The target is a B3/B4 tRNA-binding domain-containing protein from Streptomyces.

Target sequence: MTQPGVGPSVPTLLGRQPRPPAHTGFDRLAVVVAAPDMKRLELAVDDRRGKLAEAAEYARENAKCYSDWFTRNGHASPLAGQLRAVADGRPLRGPAPVRALLHCELSHGVLMGVQDFDAVRGPVRVEYAAAGDEFAGFRSTVTCGAGEPVLRDDAGIFASVFQGPDARTGITRDTERLLFLVFDAPGLSPERFEAAVHDVSALLDEAGGAPRAERVDLA

Starting nanobody, numbered sequentially: QVQLQESGGGLVQAGGSLRLSCAASGSTDRIDATGWYRQAPGKEREQVAGITRGGSTNYADSVKGRFTISRDNDTVYLQMNSLKPEDTAVYYCAAFFIYGDNPWALFPYWGQGTQVTVSS

Every structure and outcome below was computed, and none was confirmed by experiment.

The first candidate put F107L on the binder, and predicted binding went down against the starting design. In CDR3, F107 had rested against target P95, V98 and the I171 to R173 stretch. Leucine reached only target R93 and V98, and the pose shifted, bringing binder R30 near the like-charged target R90. The lost loop contacts and that repulsion may both have hurt, so F107 stayed.

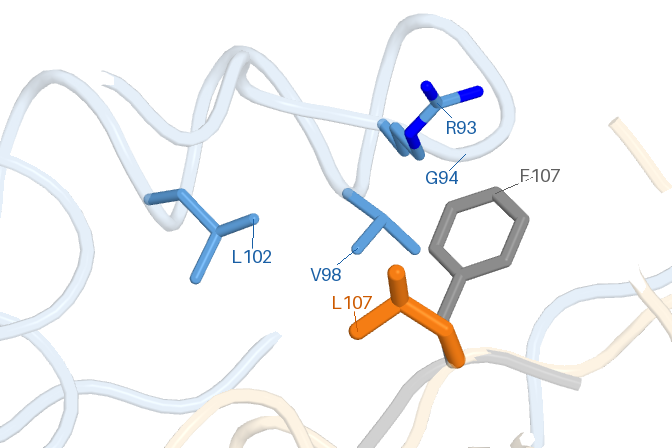
F107L near target R93, G94, V98 and L102, with the old binder laid onto the new pose, the old side chain gray, the new one orange and target residues blue. Here and below, any dashes link polar atoms that lie close in one sampled model; the description keeps to bonds found in a majority of the models.

If P108A were made, binding would probably be improved. This CDR3 proline had leaned on target I171, whereas alanine formed a backbone-to-backbone hydrogen bond with it. Proline has no amide hydrogen to donate, so freeing the backbone is a plausible explanation. Binder P103 also picked up target F138. This became the best design so far.

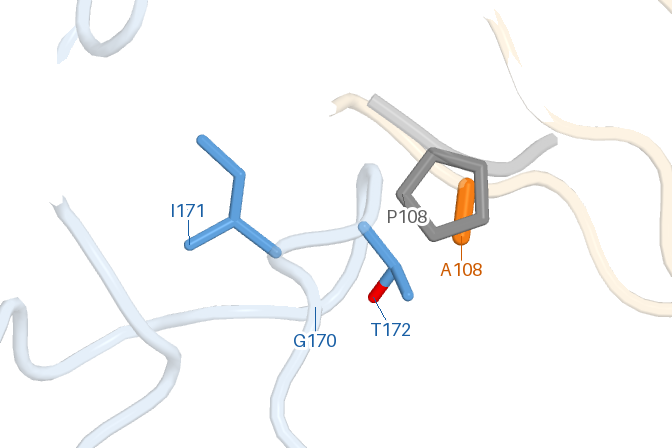
P108A beside target G170, I171 and T172.

Predicted affinity after L106F was about unchanged. The CDR3 leucine had contacted target F138, and phenylalanine extended that to P165 and G170. There was evidently room for a ring, but filling it brought no clear benefit, and the mutation was not kept.

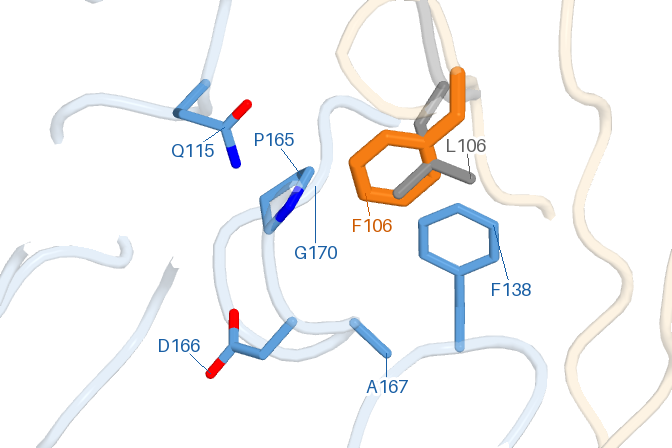
L106F among target Q115, F138, P165 and G170.

Following A33V and L106D together, modelled binding was greatly reduced. In CDR1, A33 had touched target R139, while valine found no lasting partner. D106 stayed against target F138 and formed a salt bridge with R139, but the pose shifted and binder Y37 and F96 lost target A167. Burying a charge beside an aromatic ring may have cost more than the bridge returned, although the valine could also be responsible. Both were dropped.

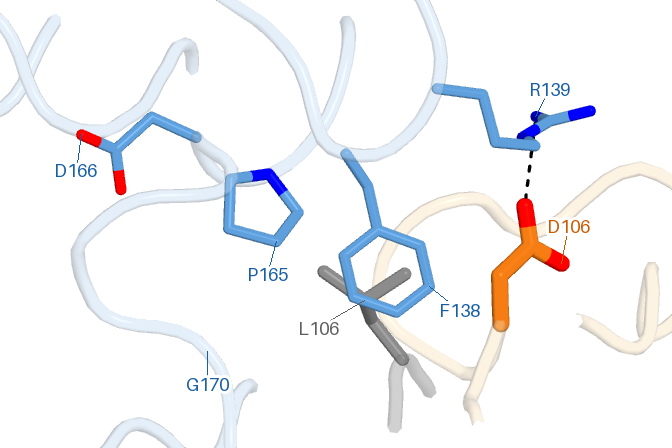
L106D with target F138, R139, P165 and D166.

With W104F and F107L on the binder's CDR3, predicted binding went up against the best design so far. W104 had filled a largely hydrophobic target pocket and hydrogen-bonded to the V161 backbone. Phenylalanine gave up that bond and some of the lining, but retained target G113, A159, G164, P165 and F183 and added Q115. L107 held target P95, I171 and T172, while binder D101 gained P78 and Q82 on the target.

Unlike in the first candidate, leucine stayed on the I171 loop, perhaps helped by the A108 backbone bond. Neither mutation was tested alone on this background, so the gain belongs to the pair. Both were carried forward with P108A.

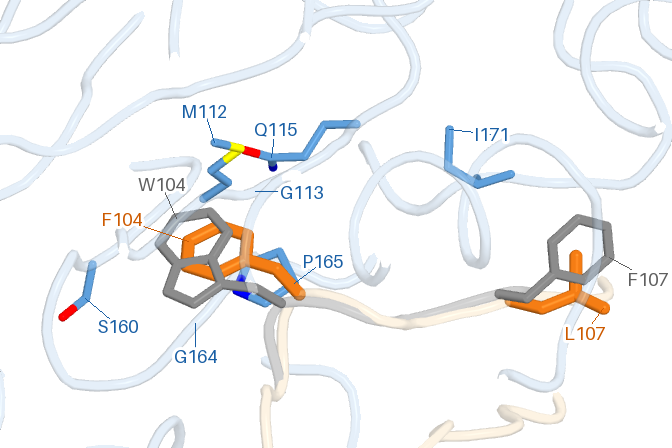
W104F and F107L with target G113, Q115, G164, P165 and I171.

If N58H were made, binding would probably be much the same. In CDR2, N58 had touched target S140 and hydrogen-bonded to the R139 backbone. Histidine kept only S140, but binder framework residue Q47 took up a bond to that backbone, possibly compensating. N58 was retained.

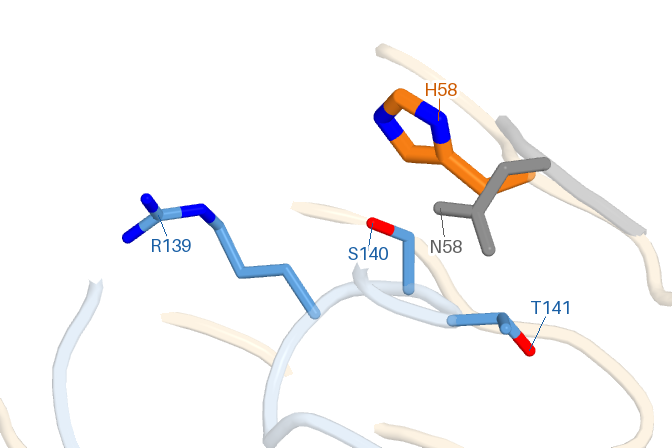
N58H next to target R139, S140 and T141.

Expected affinity after N58D with F104I was sharply reduced. D58 moved its hydrogen bond from the backbone of target R139 to that of T141. I104 left the pocket and touched only target F138. A branched aliphatic side chain may be a poor substitute for a flat ring there, though the effect of N58D could not be separated. Neither was kept.

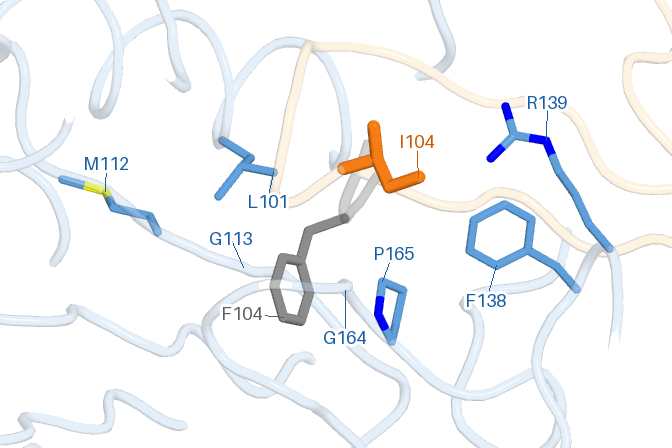
F104I with target M112, G113, F138, G164 and P165.

Following Y99E and L106I, both in CDR3, computed binding fell steeply. Y99 had lain along target R93, G94, P95 and V98, whereas glutamate touched R93 and L102 without forming a salt bridge. I106 kept target F138 and added P165. Replacing a broad ring with a charge on a partly nonpolar surface seems the likelier cause, but neither mutation was isolated. The pair was discarded.

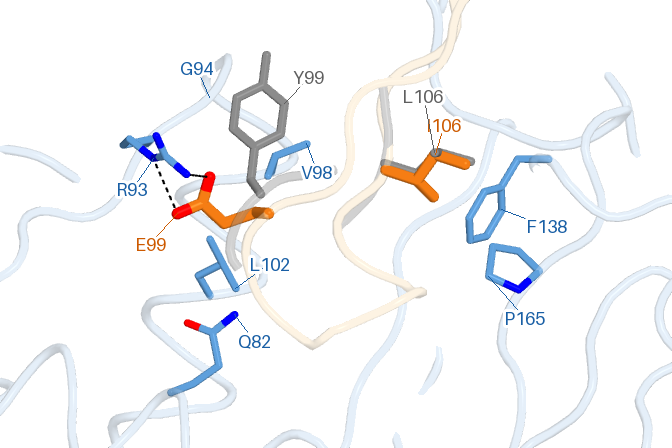
Y99E and L106I with target R93, V98, L102, F138 and P165.

I98L on the binder left predicted binding flat against the best design so far. The CDR3 isoleucine had sat against target F138, while leucine only grazed F138 and R139, and binder A33 regained R139. Close packing here appeared dispensable, but I98 stayed.

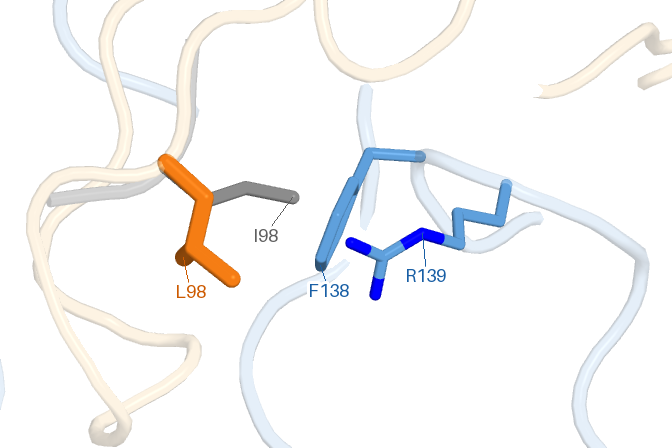
I98L beside target F138 and R139.

If N102K were made, binding would probably be compromised. In CDR3, N102 had hydrogen-bonded to target E105 and the M112 backbone. Lysine kept the backbone bond, made a salt bridge with E105 and reached target Q82 and L102. That looked attractive locally, but neighbouring binder D101 lost its hold on target P78 and Q82. The longer side chain may have displaced it, and the mutation was dropped.

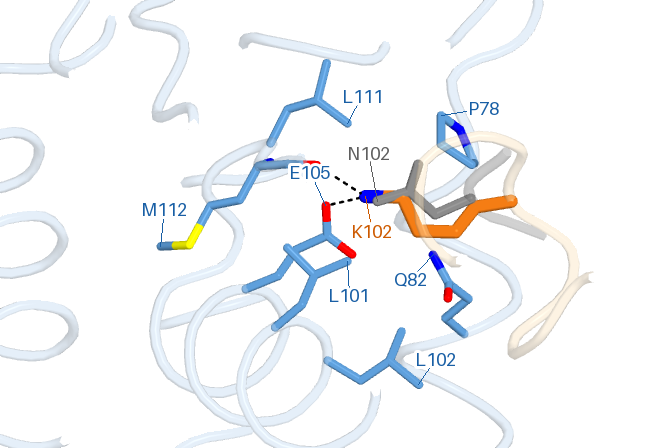
N102K among target P78, Q82, L102, E105 and M112.

Modelled affinity after D101Y was essentially unchanged. Tyrosine preserved this CDR3 position's contacts with target P78 and Q82 and added G81. The hydrogen bond to Q82 came from the binder's backbone, which may explain why such different side chains served equally well. D101 remained.

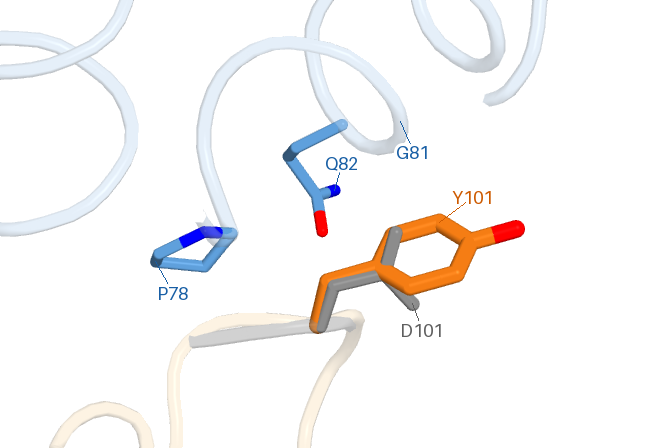
D101Y against target P78, G81 and Q82.

Following L106M, predicted binding was practically unaltered. Methionine kept target F138 and added G170, while binder Y37 lost its hydrogen bond to the F138 backbone. As with phenylalanine, another hydrophobic residue was tolerated without improving on leucine, so it was not adopted.

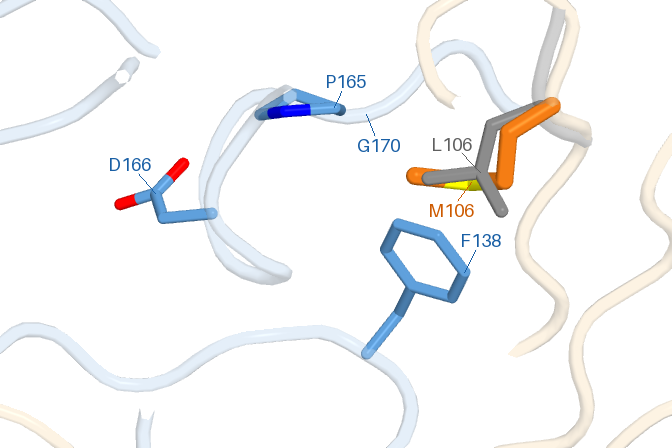
L106M near target F138, P165, D166 and G170.

With G100Y and F104W on the binder, computed binding was level with the best design so far. G100 in CDR3 had only brushed target Q82, whereas tyrosine contacted target Q82, R93 and L102 and bonded to the R93 backbone. W104 occupied the pocket again, but binder D101 lost target P78 and Q82. Gains and losses may have cancelled, and the result cautions against assuming that phenylalanine beats tryptophan at 104. Neither mutation was carried forward.

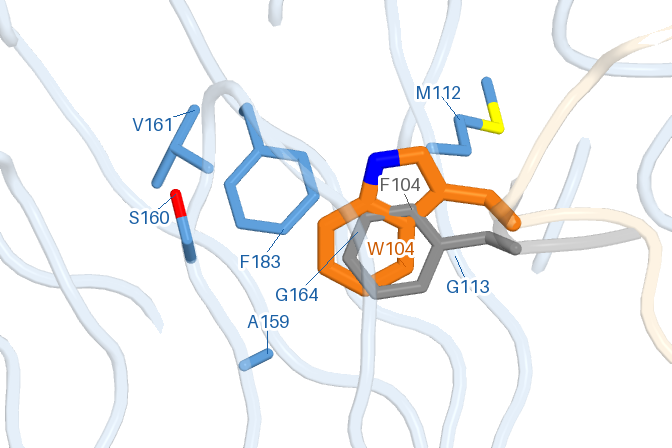
F104W among target M112, G113, A159, V161, G164 and F183.

If R30H and N102K were made together, binding would probably be badly compromised. R30 in CDR1 had only skimmed target R93, and histidine had no stable contact. K102 again bridged to target E105 but lost P78, and binder D101 again lost P78 and its bond to Q82. This agreed with the earlier lysine result, although the contacts did not clearly explain the larger drop. Both were rejected.

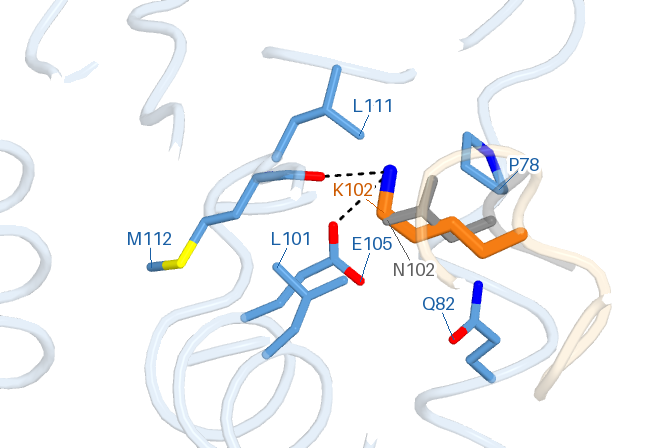
N102K with target P78, Q82, E105 and M112.

Predicted affinity after T52Y with P103F was much reduced. In CDR2, tyrosine turned a marginal contact with target R139 into a firm one. In CDR3, F103 kept the proline's partners, target F138 and G164, and added Q163. However, binder Q47, D101 and Y109 lost hydrogen bonds to target T141, Q82 and R173, respectively. Extra bulk or the loss of proline's rigidity may have disturbed the wider fit. Neither was kept.

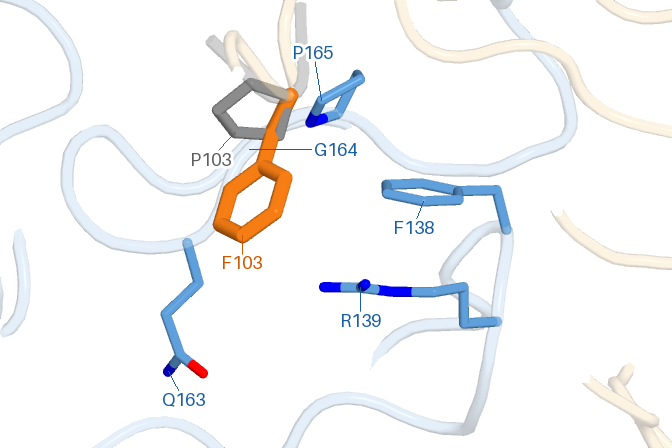
P103F beside target F138, Q163, G164 and P165.

The best design overall carried W104F, F107L and P108A. It was predicted to bind far better than the start, with a confidently modelled interface.

Final sequence: QVQLQESGGGLVQAGGSLRLSCAASGSTDRIDATGWYRQAPGKEREQVAGITRGGSTNYADSVKGRFTISRDNDTVYLQMNSLKPEDTAVYYCAAFFIYGDNPFALLAYWGQGTQVTVSS

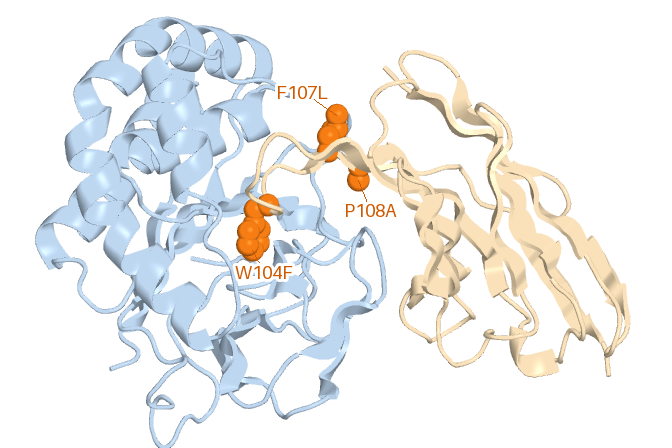
The whole final complex, with the target pale blue, the binder pale orange and side chains that differ from the start as orange spheres.

For this target, the predictions favor an interface carried by CDR3. That means an aromatic residue at binder 104 in the pocket around target G113, P165 and F183, and alanine at binder 108, whose backbone can pair with target I171. Leucine at binder 107 was favored only alongside F104 and A108. They also support keeping binder Y99 against target R93 to V98, binder N102 against target E105, and proline at binder 103, though Y99 and P103 were changed only in pairs. Binder 106 suits leucine, methionine or phenylalanine against target F138. Outside CDR3, binder Y37, Q47 and N58 supply hydrogen bonds, and binder E44 pairs with target R121.

The predictions argue against proline at binder 108 and lysine at 102 and, less certainly, against isoleucine at 104, acidic residues at 99 or 106, and large rings at 52 and 103. Added side-chain contacts or a new salt bridge did not reliably improve modelled binding, so judge each mutation by what happens to its neighbours as well.